Nanobody variants against translation initiation factor 2 subunit beta

A phenylalanine projects from a helix of translation initiation factor 2 subunit beta from Methanothermobacter thermautotrophicus, offering a hydrophobic ring on a surface rich in charged side chains. This is the site occupied by the nanobody in the ranked series below. All structures and outcomes are computed from predicted interfaces, and none is measured.

Target sequence: MDDYEKLLERAIDQLPPEVFETKRFEVPKAYSVIQGNRTFIQNFREVADALNRDPQHLLKFLLRELGTAGNLEGGRAILQGKFTHFLINERIEDYVNKFVICHECNRPDTRIIREGRISLLKCEACGAKAPLKNV

Starting nanobody: DVQLVESGGGLVQPGGSLRLSCAASGFTISIHTMGWFRQAPGKEREFIGAILRYSSATYYAVSEKGRFTISRDNSKNTLYLQMNSLRPEDTAVYYCAARDSSKPYTDPGDFDYWGQGTLVTVSS

Numbering is sequential along each chain and follows no antibody scheme. The ring, target F86, lies among binder T33 from CDR1, A50, L52 and Y59 from CDR2, and R99 and P108 from CDR3. Further along the target helix come N89 and the acidic E90, E93 and D94. Every replacement is made in the binder, using the best design so far as the template.

Y54→S/R99→I/P108→Y is predicted to weaken binding severely. In the template, Y54 lies against target E93 and hydrogen-bonds to N97, R99 forms a salt bridge with target E90, and P108 rests on target F86 and L87. Serine offers little packing surface, isoleucine has no charge, and tyrosine needs much more room than proline. The variant cannot be placed reliably, so any of these could be responsible.

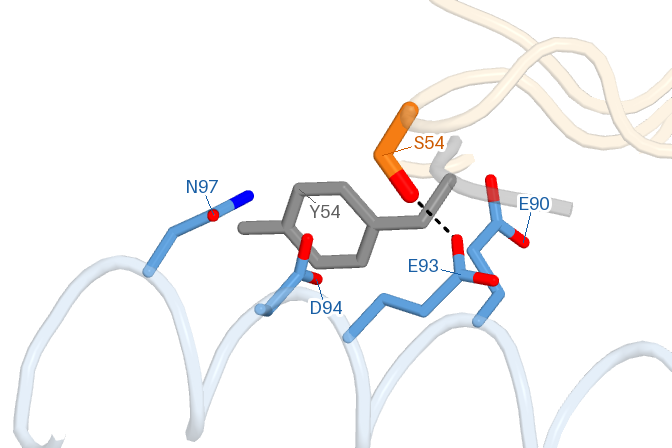
Y54→S, with the old side chain gray, the new one orange, and target E90, E93, D94 and N97 blue. The close-ups each come from a single predicted structure, whose polar contacts are dashed; the text follows the consensus of the predictions, so the two can differ.

Y54→L/A57→S/T106→R outperforms the template in silico. In CDR2, L54 keeps the backbone hydrogen bond to target E93 and the packing against E93 and N97. It gives up the hydrogen bond to N97 but reaches target V27 and V96, natural partners for an aliphatic side chain. Binder position 57 has no persistent contact before or after, and R106 in CDR3 meets target L66 as threonine did. The leucine is a plausible, though unisolated, explanation. All three replacements enter the template.

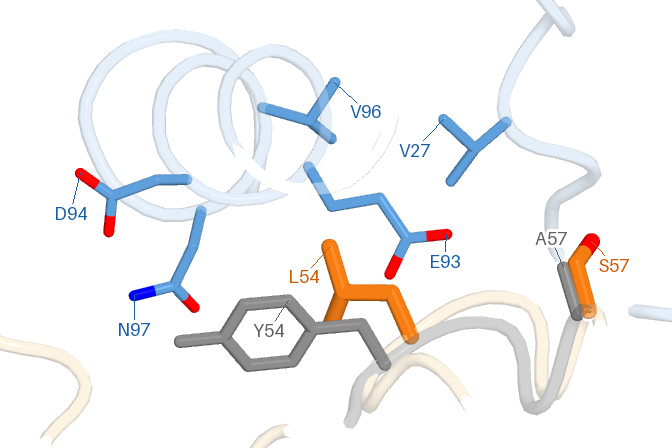
Y54→L and A57→S, shown with target V27, E93, D94, V96 and N97.

T33→N/R99→N/P108→F is strongly disfavored by the calculation. Binder T33 and R99 both touch target F86 while engaging E90, by hydrogen bond and salt bridge respectively, and P108 in this template sits against target T84 and F86. No dependable pose emerges. The asparagines may cover the ring poorly and leave the carboxylate without its counter-charge, while phenylalanine may crowd the proline's site.

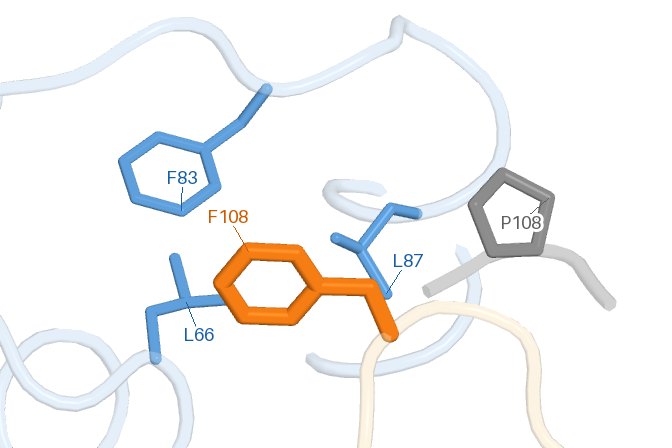
P108→F near target L66, F83 and L87, with the old binder superposed on the new pose.

With T33→N/Y105→G, the modelled interface deteriorates sharply. The contacts of T33 with target F86 and E90 are again at stake, whereas Y105 in CDR3 only grazes the target around L66, L87 and R91. Glycine could nevertheless loosen that loop, and with the new pose uncertain, the two effects cannot be separated.

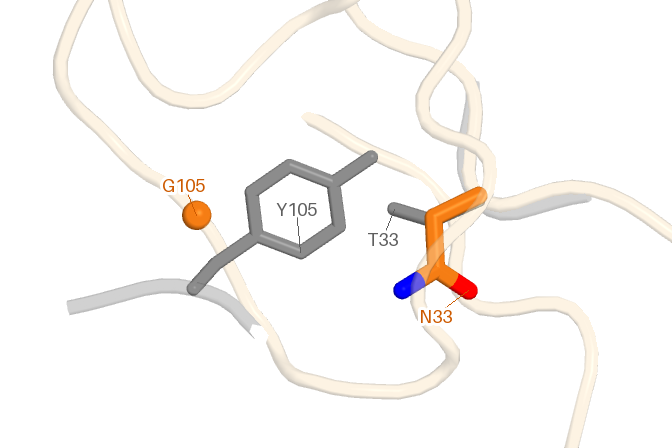
Y105→G and T33→N, with the old binder superposed on the new pose.

L54→M/P108→Y/F111→I is predicted to be highly deleterious. Methionine preserves the hydrophobic character facing target V27 and V96, so suspicion falls more on the tyrosine beside target F86. Binder F111 only brushes that ring but might support CDR3 from within. The model gives no trustworthy placement against which to check either idea.

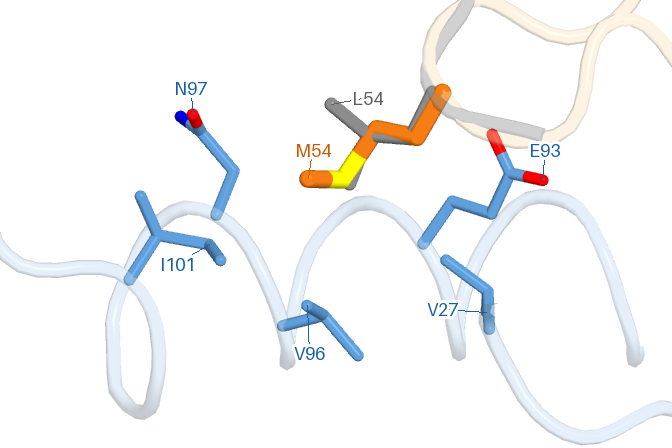
L54→M among target V27, E93, V96, N97 and I101.

Y59→L/R99→Y/P108→F underperforms badly in silico. Binder Y59 spreads across target K29, H85, F86 and N89 and hydrogen-bonds to N89, a combination leucine cannot supply. The variant also removes the charge paired with target E90 and puts a ring at position 108. Its pose is unresolved, and each replacement is a credible cause.

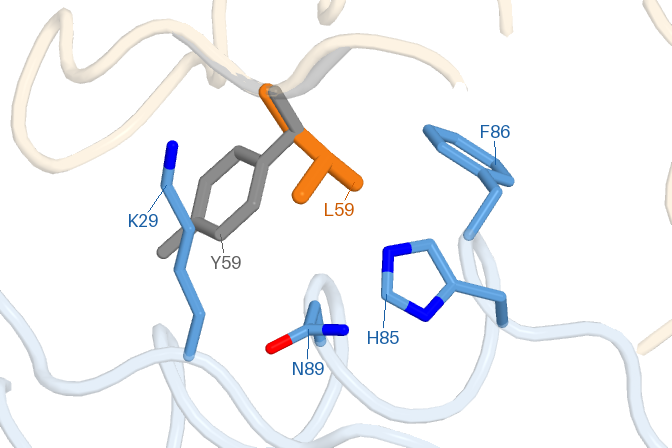
Y59→L with target K29, H85, F86 and N89, the old binder overlaid on the new pose.

The calculation heavily disfavors A50→L/L52→H. In the template, the methyl group of A50 meets target F86, and L52 fits among target F86, N89, E90 and E93. No reliable complex results. Leucine may overfill the alanine's space, and a flat, polar histidine may be a poor substitute for leucine against the helix.

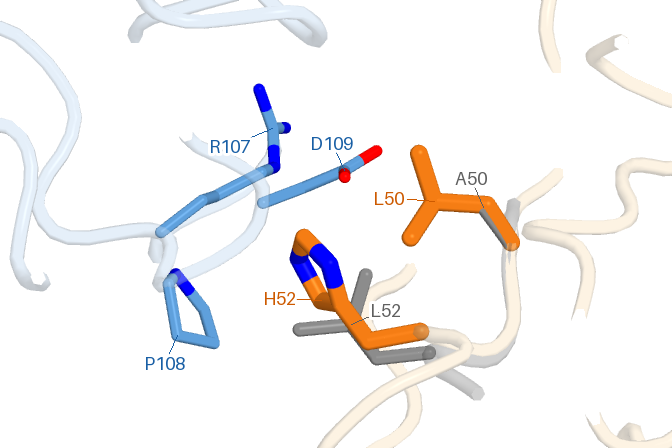
L52→H and A50→L with target R107, P108 and D109, the old binder overlaid on the new pose.

T33→R/L52→K/L54→M is predicted to weaken binding greatly. Positive charges might seem suited to target E90 and E93, but T33 and L52 also lie directly against target F86. The model cannot settle on a placement, which suggests that compact fit matters more here than added charge. The methionine's share is unknown.

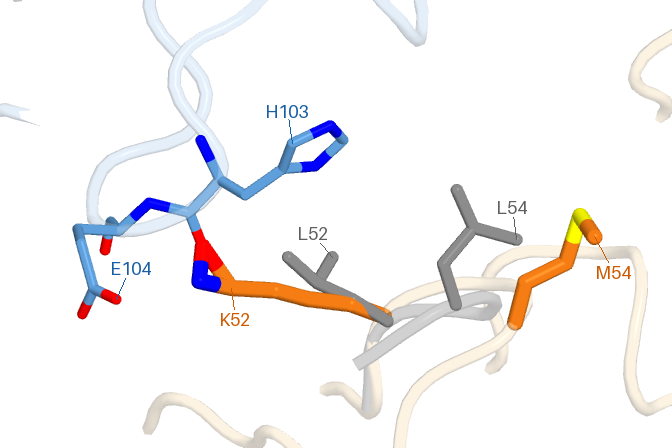
L52→K and L54→M with target H103 and E104, the old binder superposed on the new pose.

T33→H/Y59→T falls far below the template in the calculation. Histidine is bulkier than the threonine fitted against target F86 and E90, and threonine at 59 is probably too short to span target K29, H85 and N89. Both alter the surroundings of F86, although the new contacts are too uncertain to read.

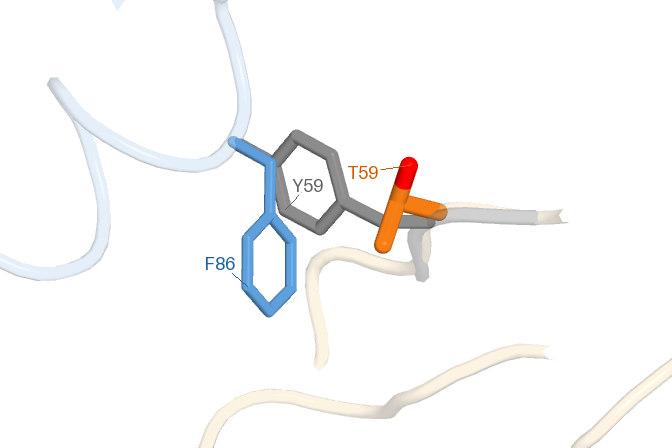
Y59→T with target F86, the old binder superposed on the new pose.

For A50→Y/Y59→Q, the predicted effect is strongly deleterious. A large ring replaces the methyl group beside target F86. Glutamine could in principle still hydrogen-bond to target N89, but it lacks tyrosine's broad aromatic face. Crowding and lost packing are both reasonable inferences in the absence of a credible pose.

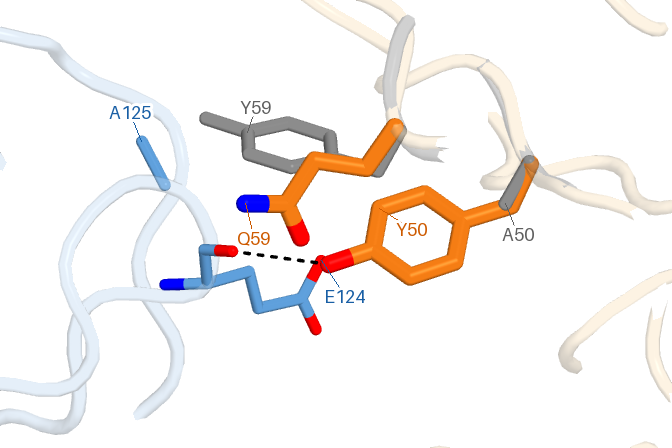
Y59→Q and A50→Y with target E124 and A125, the old binder overlaid on the new pose.

S101→P/D107→N/P108→V is predicted to strengthen binding. Where P108 touched target T84 and F86, valine meets F86 and L87, a hydrophobic pair well suited to a small branched side chain. Binder positions 101 and 107 still only skim target D94 and L87, respectively. Proline may stiffen CDR3, and asparagine removes a negative charge near an acidic target surface, so valine cannot take sole credit. This variant becomes the template.

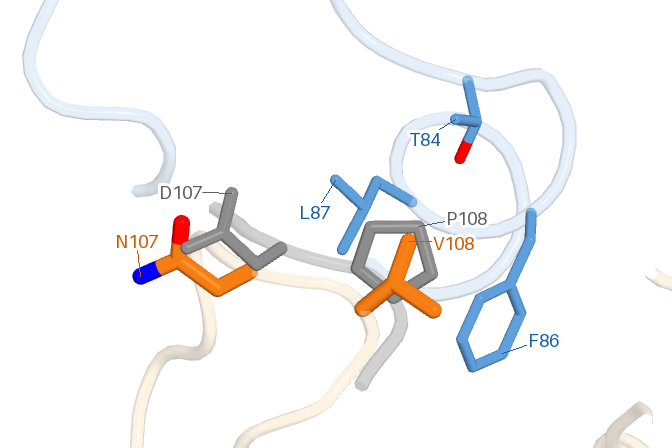
P108→V and D107→N beside target T84, F86 and L87.

L52→H/R106→Y underperforms by a wide margin in silico. In the current template, R106 lies against target L66 and also hydrogen-bonds to the backbone of target R64 and E65, which tyrosine is unlikely to reproduce. Histidine again replaces the leucine between target F86 and E93. As with the earlier variant containing L52→H, no convincing pose is found, but neither isolates that replacement.

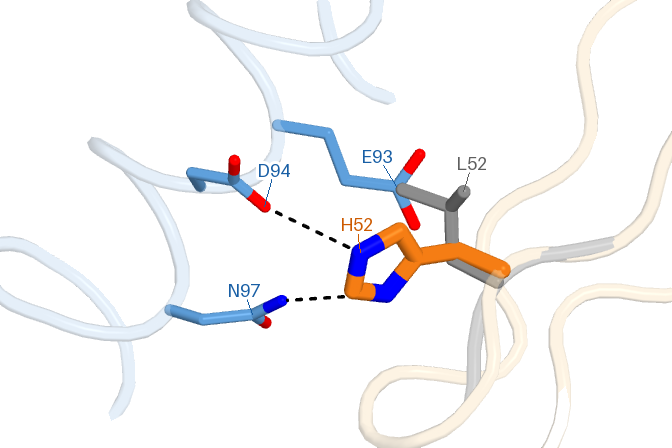
L52→H with target E93, D94 and N97, the old binder superposed on the new pose.

With S55→Y/Y59→W/Y105→D, the modelled interface deteriorates severely. In CDR2, Y55 loses serine's side-chain hydrogen bond to target E93 and lies against V27, E93, V96 and N97. W59 reaches target Y31 but loses F86 and the hydrogen bond to N89, while D105 touches target L87. The whole binder shifts, so that its R53 pairs with target E90 but also approaches the like-charged R91. Binder T33 and A50 both leave target F86, and T33 no longer rests against E90. The new contacts apparently do not repay uncovering the ring.

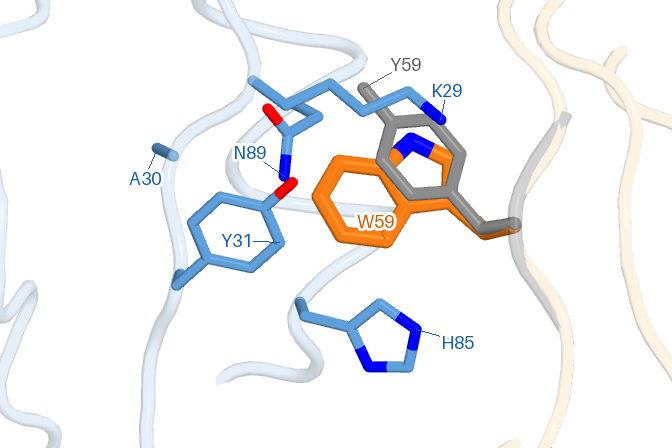
Y59→W with target K29, A30, Y31, H85 and N89, the old binder overlaid on the new pose.

R106→L/N107→D is disfavored by the calculation, though less drastically. Leucine retains the contact with target L66 but cannot make arginine's hydrogen bonds to the backbone of R64 and E65. Binder position 107 stays in glancing contact with target L87, and S55 gains a contact with target V27. The lost hydrogen bonds are a likely cost, although the restored negative charge may contribute.

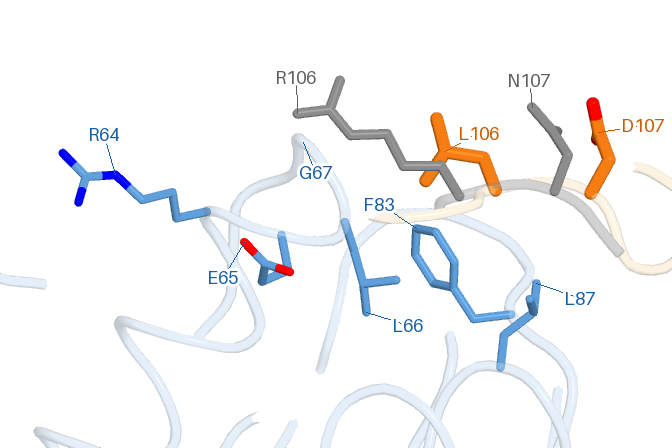
R106→L and N107→D with target R64, E65, L66, G67, F83 and L87.

I31→T/S102→G is predicted to be slightly beneficial. Position 31 in CDR1 makes no lasting target contact with either side chain. Neither did S102 in CDR3, but G102 forms backbone hydrogen bonds to target D94 and K98, and the backbone of binder K103 gains one to target R91. Glycine's flexibility may let the loop settle closer to the helix. In exchange, binder R99 loses its packing against target E90 while keeping the salt bridge. Both replacements are retained.

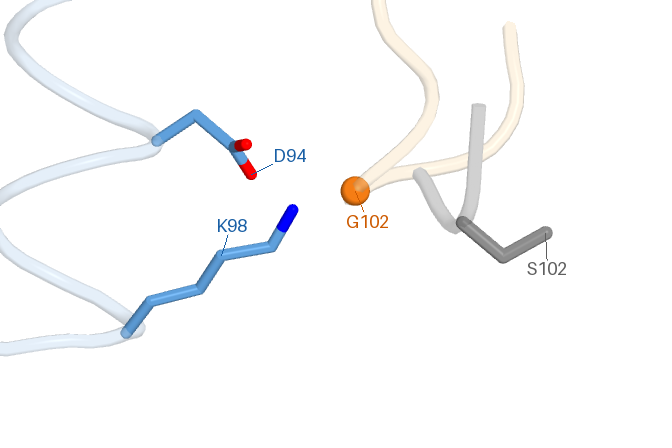
S102→G beside target D94 and K98.

The best design overall carries I31→T/Y54→L/A57→S/S101→P/S102→G/T106→R/D107→N/P108→V. It far outperforms the starting nanobody in silico, and its interface is predicted with confidence.

Final nanobody: DVQLVESGGGLVQPGGSLRLSCAASGFTISTHTMGWFRQAPGKEREFIGAILRLSSSTYYAVSEKGRFTISRDNSKNTLYLQMNSLRPEDTAVYYCAARDPGKPYRNVGDFDYWGQGTLVTVSS

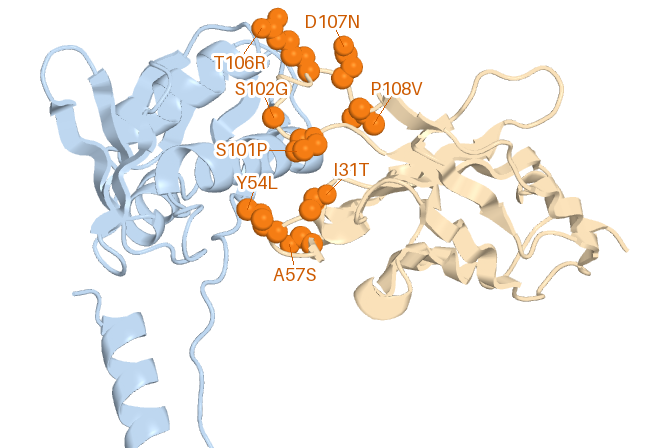
The final complex, with the target pale blue, the binder pale orange and the side chains that differ from the start as orange spheres.

The predictions favor a binder that closely surrounds target F86. That means small side chains at binder 33 and 50, leucine at 52, tyrosine at 59 and a compact hydrophobe such as valine at 108, with R99 and framework F47 completing the enclosure. The polar groups along the helix are matched too: binder T33 and R99 engage target E90, Y59 engages N89, S55 engages E93, and R53 engages D94. At the edges, the favored designs have leucine at 54 for target V27 and V96, arginine at 106 for the backbone of target R64 and E65, and, more tentatively, glycine at 102.

The calculation disfavors variants with aromatic rings at binder 108, bulk at 33 or 50, polar or charged side chains at 52, or the loss of Y59, R99 or R106. Because every variant combines replacements, these preferences remain inferences, but together they point to preserving the fit around target F86 and E90 and adding contacts around it.